# Tuning a minibinder against an alphaproteobacterial endonuclease

The target is an endonuclease from Alphaproteobacteria, or possibly one domain of it. Its binding site is mostly helical, with a short strand and a loop contributing.

Target sequence: MAREYFVYILASQRNGTLYVGVTSDLSRRVWEHREGSSSGFTRKYGVTRLVCYESFQDIGDAIRREKVLKRWRRVWKLELIEAENPQWLDLYETLNC

Starting 63-residue minibinder: HHHHYYGGYGEDDDNYQPTEEDVETNARAFRRLLRRGNASPATIRAYYRLLMRMIREYRRLLQ

The binder has a long N-terminal loop and two helices. Helix 1 faces the target's basic stretch around R64, R65 and R71, while helix 2 covers target W72, W76, L80 and A83.

All structures and changes in binding here are computed, not measured. Each variant is built on and compared with the best design so far, which I call the template.

## R32→T/M54→I

With R32→T/M54→I, the binder likely ranks above the starting design. In helix 1, T32 gives up packing on target F56 but removes a positive charge near target R65. In helix 2, I54 sits against target W72 and W76, as methionine does. A stiffer, branched side chain may suit those rings, though neither swap is isolated. Both enter the template.

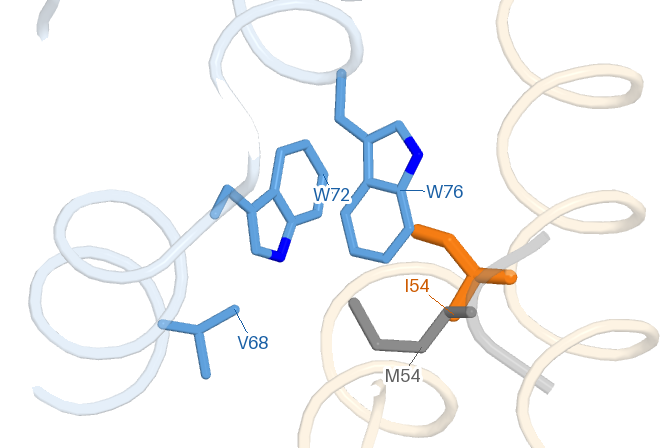
M54→I, with the old side chain gray, the new one orange, and target V68, W72 and W76 blue. Here and below, any dashes link polar atoms that lie close in one sampled model; the discussion ignores those that don't recur across predictions.

## T25→N/I54→M

Predicted affinity for T25→N/I54→M goes down. N25 in helix 1 keeps the hydrogen bond to target R65, while its packing moves from target R64 to R65 and V68. M54 touches the same tryptophans as I54, so the contacts offer no clear explanation.

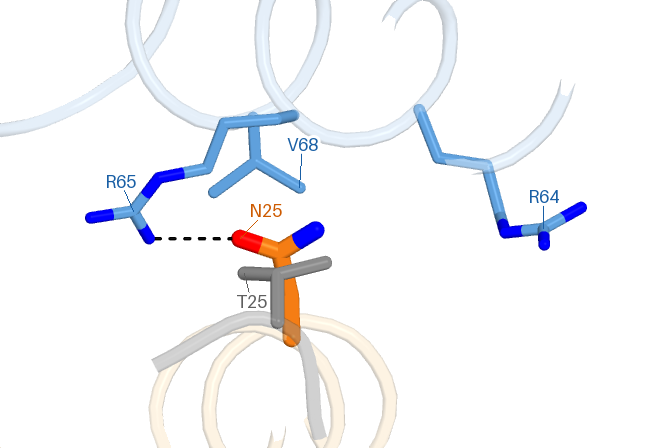
T25→N beside target R64, R65 and V68.

## Y6→R/A29→G

The way I see it, Y6→R/A29→G is a large predicted loss for binding. Loop position 6 trades packing on target F41 for a like charge near target K70. G29 loses light contact with target E54 and R65. Charge repulsion and glycine's tendency to loosen helices could both contribute.

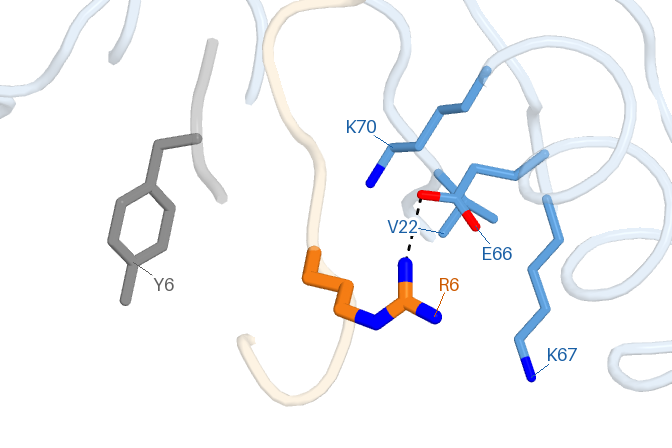
Y6→R near target V22, E66, K67 and K70, with the old binder laid onto the new pose.

## E21→D/L50→S

With E21→D/L50→S, the binder likely ranks far below the template, and no reliable pose emerges. In the template, E21 forms a salt bridge with target R64, and L50 nestles among target W72, W76 and L80. Aspartate may fall short of the arginine, and small, polar serine probably covers that hydrophobic patch poorly.

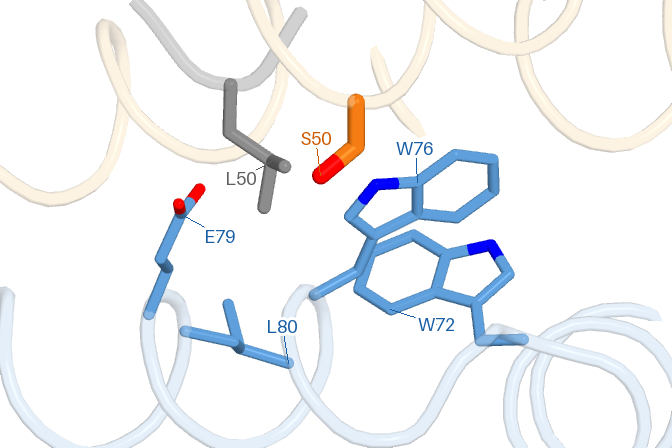
L50→S with target W72, W76, E79 and L80.

## Y9→W/D14→F

Predicted affinity drops for Y9→W/D14→F. In the loop, position 9 goes from grazing target K70 to resting on target Y19. D14 lies at the edge of target R73 and R74, whereas F14 finds no lasting partner. Losing an acid near arginines may outweigh the new packing.

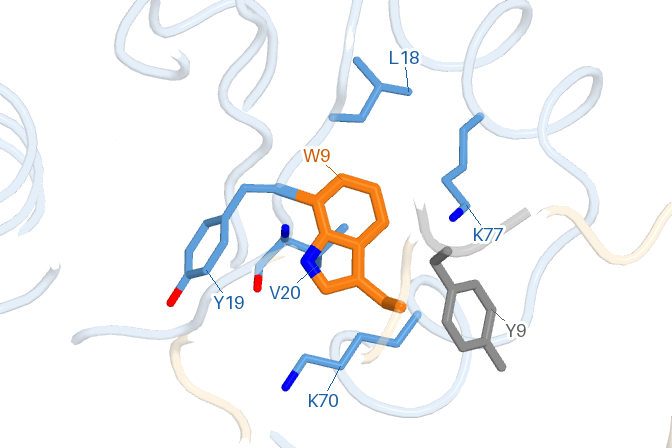
Y9→W near target L18, Y19, V20, K70 and K77, with the old binder overlaid on the new pose.

## T25→D/I54→M

I read T25→D/I54→M as a large loss for modelled binding. D25 gains a salt bridge to target R65, but binder E21 loses its hold on target R64 and V68. M54 still meets the tryptophans. T25→N/I54→M shares that methionine and suffers less, so aspartate looks worse than asparagine here, despite its complementary charge.

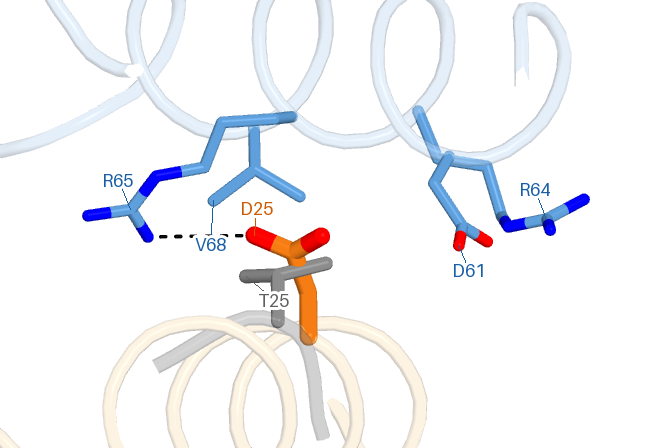
T25→D among target D61, R64, R65 and V68.

## Y9→N/E57→A

Y9→N/E57→A likely puts the binder below the template. N9 only brushes target Y19 and K70. In helix 2, position 57 exchanges faint contact with target R73 for faint contact with target W76. Removing an acid near R73 may cost some attraction, but the contacts are thin evidence.

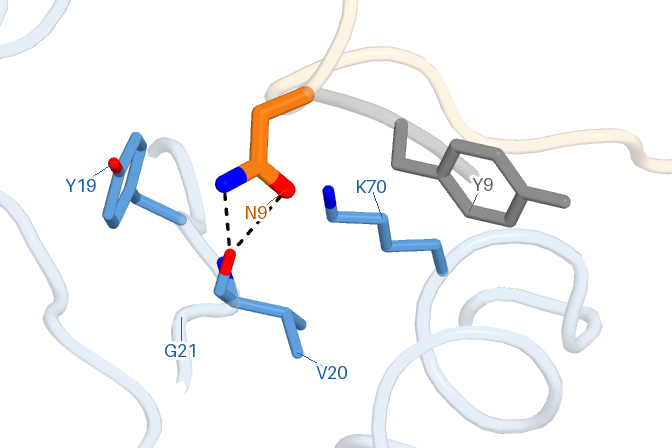
Y9→N near target Y19, V20, G21 and K70, with the old binder laid onto the new pose.

## Y9→I/D22→K

Predicted affinity falls sharply for Y9→I/D22→K, and the binder cannot be placed with confidence. The template's Y9 hardly reaches target K70, but its D22, in helix 1, hydrogen-bonds to target W72. I suspect the lysine, which cannot accept that bond and brings positive charge to a basic surface.

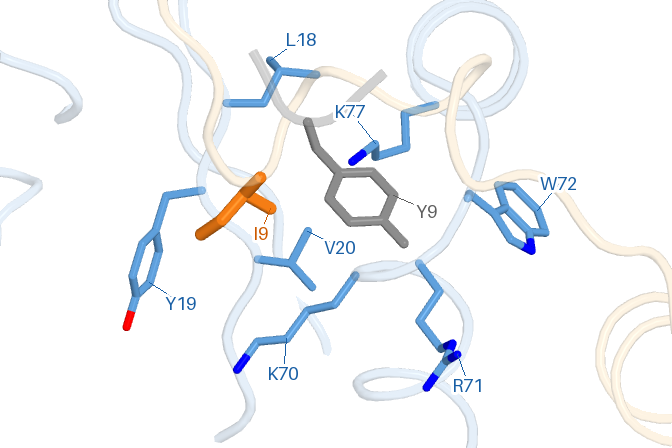
Y9→I laid onto the earlier pose, with target L18, Y19, V20, K70, R71, W72 and K77.

## Q17→E/A29→S

To me, Q17→E/A29→S is a non-event for predicted binding. Marginal contacts become definite ones: E17 pairs with target R73, and S29 hydrogen-bonds to target E54 and R65. However, binder E21 loses its salt bridge to target R64. That loss and the cost of desolvating polar groups may cancel the gains. The template stays.

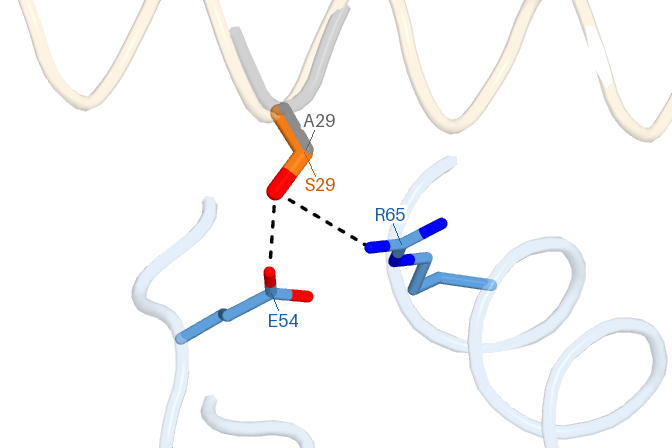
A29→S beside target E54 and R65.

## Y16→A/T43→N

With Y16→A/T43→N, the binder likely ranks far below the template and lacks a dependable pose. Loop residue Y16 normally lies against target R71, W72 and W76, a surface alanine can hardly span. T43 in helix 2 hydrogen-bonds to the backbone of target A83. Either swap could remove an anchor.

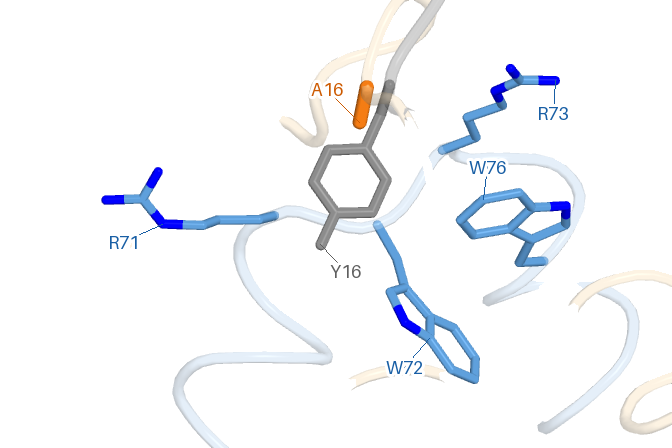
Y16→A with target R71, W72, R73 and W76.

## Y9→N/T25→D

Computed affinity goes down for Y9→N/T25→D. N9 gains a hydrogen bond to the backbone of target V20, and D25 again pairs with target R65. But the pose shifts, parting binder E21 from target R64 and breaking binder D22's bond to target W72. The new bonds seem not to repay those losses.

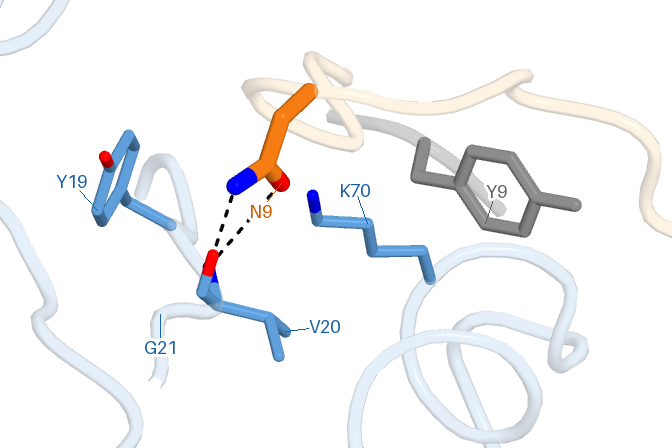
Y9→N beside target Y19, V20, G21 and K70, with the old binder overlaid on the new pose.

## R28→A/A29→E

I see R28→A/A29→E as a heavy predicted loss, with no trustworthy pose. Alanine removes helix 1's salt bridge to target D61. Glutamate puts a longer, charged side chain where A29 just reaches target E54 and R65, so crowding or repulsion from E54 is plausible.

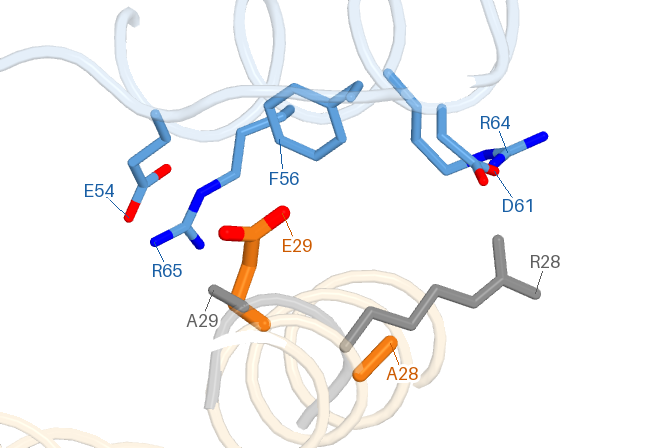
R28→A/A29→E laid onto the earlier pose, with target E54, F56, D61, R64 and R65.

## E21→D/Y47→M

E21→D/Y47→M likely leaves the binder far below the template, with its placement uncertain. Y47 in helix 2 hydrogen-bonds to target E54 and leans on target L80 and A83, and methionine has neither its hydroxyl nor its ring. E21→D also appears in an earlier large loss, so the shorter acid may share the blame.

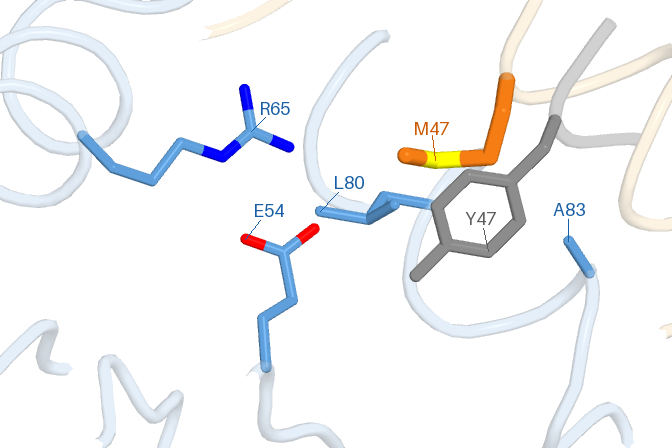
Y47→M with target E54, R65, L80 and A83.

## R28→F/I54→N

Predicted affinity plunges for R28→F/I54→N. F28 lies against target F56 and D61 but cannot keep the salt bridge. N54 only skims target W76, where isoleucine packs against both W72 and W76. A polar amide is probably a poor partner for those rings.

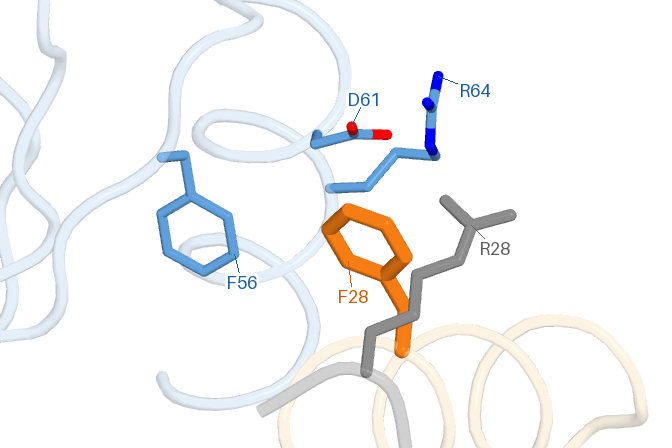
R28→F beside target F56, D61 and R64.

## T25→S/T32→R

The way I see it, T25→S/T32→R is a gain for predicted binding. S25 keeps the hydrogen bond to target R65 and touches target V68 instead of R64. The restored R32 covers target F56 and forms a salt bridge with target E54, though it remains near R65.

Position 32 has now changed in both directions within improved variants, so its effect may depend on context, or the partner swaps may matter more. Binder E21's bridge to target R64 and binder Y47's bond to target E54 disappear, suggesting neither is essential. Both swaps enter the template.

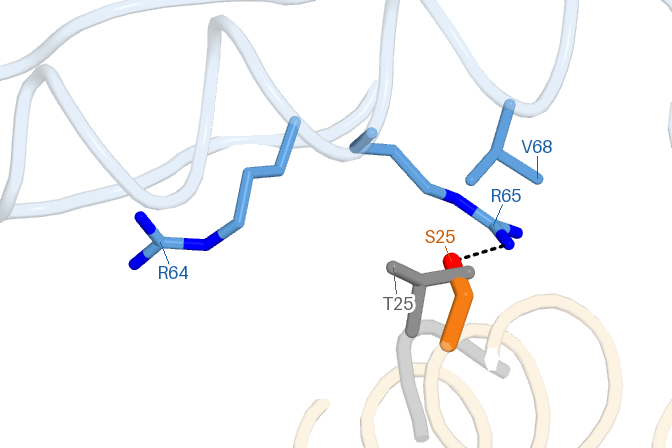
T25→S beside target R64, R65 and V68.

## Q17→E/L50→Y

With Q17→E/L50→Y, the binder likely ranks far below the new template, and no convincing pose appears. Q17→E is tolerated alongside A29→S, which points to the tyrosine. L50 fits among target W72, W76, E79 and L80, where a bulky ring may lack room.

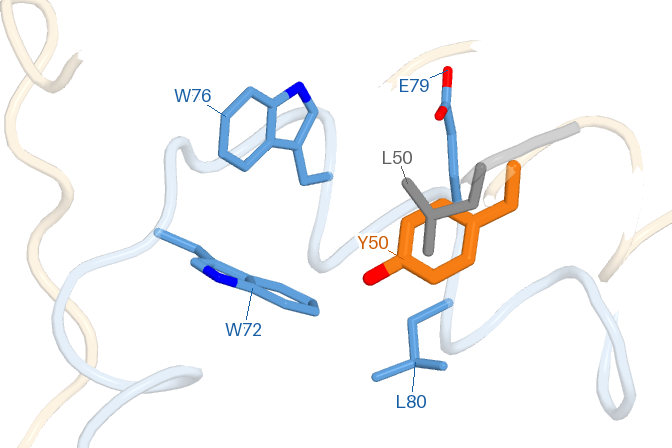
L50→Y with target W72, W76, E79 and L80.

## Y16→R/P18→N

Expected affinity drops steeply for Y16→R/P18→N, and the pose moves. R16 keeps none of tyrosine's contacts with target R71, W72, R73 and W76, perhaps because the arginines repel it. N18 contacts target R71 in place of proline's packing on target W76, and may also loosen the loop.

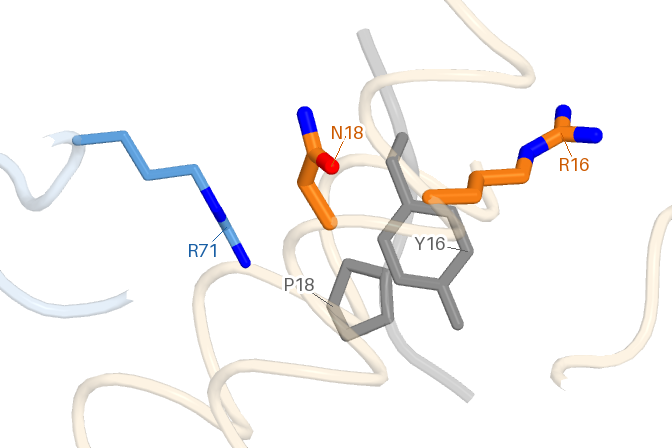
Y16→R/P18→N near target R71, with the old binder laid onto the new pose.

## H3→R/Y9→F

I call H3→R/Y9→F a non-event for modelled binding. Position 3 goes from no stable contact to grazing target K70. F9 keeps tyrosine's packing on target Y19 and F41 and adds target T17 and V47. Extra contact from this end of the loop seems worth little, and neither swap is kept.

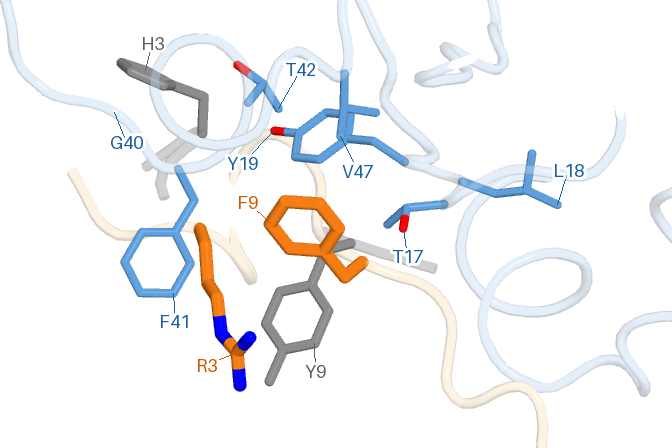
H3→R/Y9→F with target T17, L18, Y19, G40, F41, T42 and V47.

## Y9→N/N26→A

With Y9→N/N26→A, the binder likely ranks above the template. N9 lets go of target Y19 and F41, while A26 loses a hydrogen bond to target R65 but stays against target W72. The pose shifts, with binder E57 gaining a hydrogen bond to target W76 and binder D12 losing salt bridges to target R74 and K77.

The other Y9→N variants fare worse, so I suspect alanine, which favors helices and offers tryptophan a nonpolar neighbor. No variant isolates it, though. Both swaps are kept.

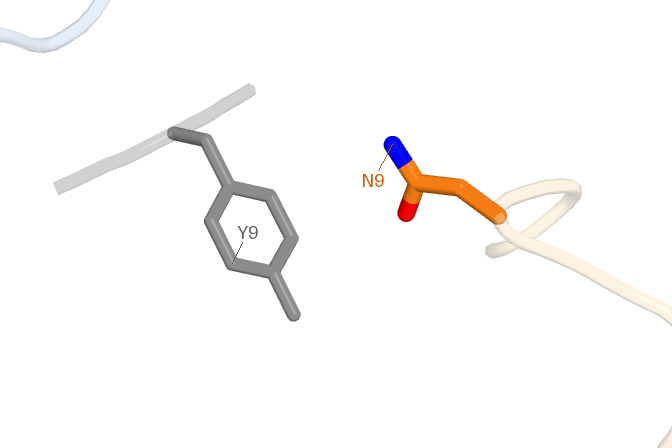
Y9→N with the old binder laid onto the new pose and no target residue close enough to draw.

## The best design: Y9→N/T25→S/N26→A/M54→I

That last variant is the best overall. It is predicted to bind far better than the start, with a confidently modelled interface.

Its sequence: HHHHYYGGNGEDDDNYQPTEEDVESAARAFRRLLRRGNASPATIRAYYRLLMRIIREYRRLLQ

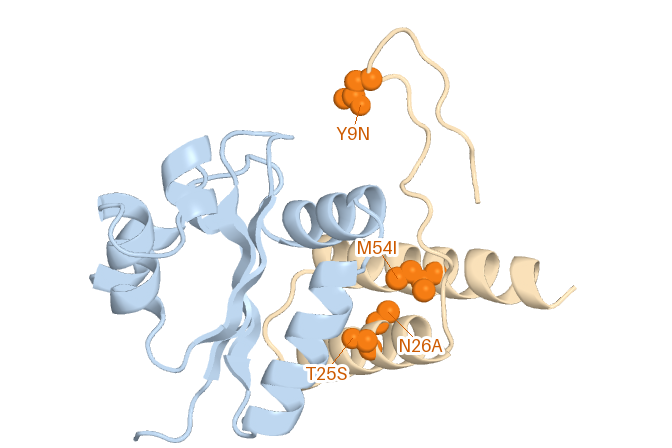
The whole final complex, with the target pale blue, the binder pale orange, and side chains that differ from the start as orange spheres.

## What this target wants from a binder

The predictions favor well-fitted hydrophobic cover for target W72, W76 and L80. On the binder, that means tyrosine at 16 and 47, proline at 18, alanine at 26, leucine at 50 and isoleucine at 54. Because the swaps come in pairs, each individual preference is an inference.

Around that core, they favor binder acids E21, D22 and E57 facing target R71, W72 and R73, and a small hydroxyl at binder position 25 for target R65. In the best model, binder R32, R36 and R53 pair with target E54, E84 and E79 respectively, and binder T43 holds the backbone of target A83.

On the binder, the predictions argue against serine or tyrosine at 50, a polar residue at 54, positive charge at 6, 16 or 22, aspartate at 21 or 25, replacing R28, and glycine or glutamate at 29. Position 9 appears to need no target contact, and an added salt bridge or hydrogen bond does not by itself signal better predicted binding.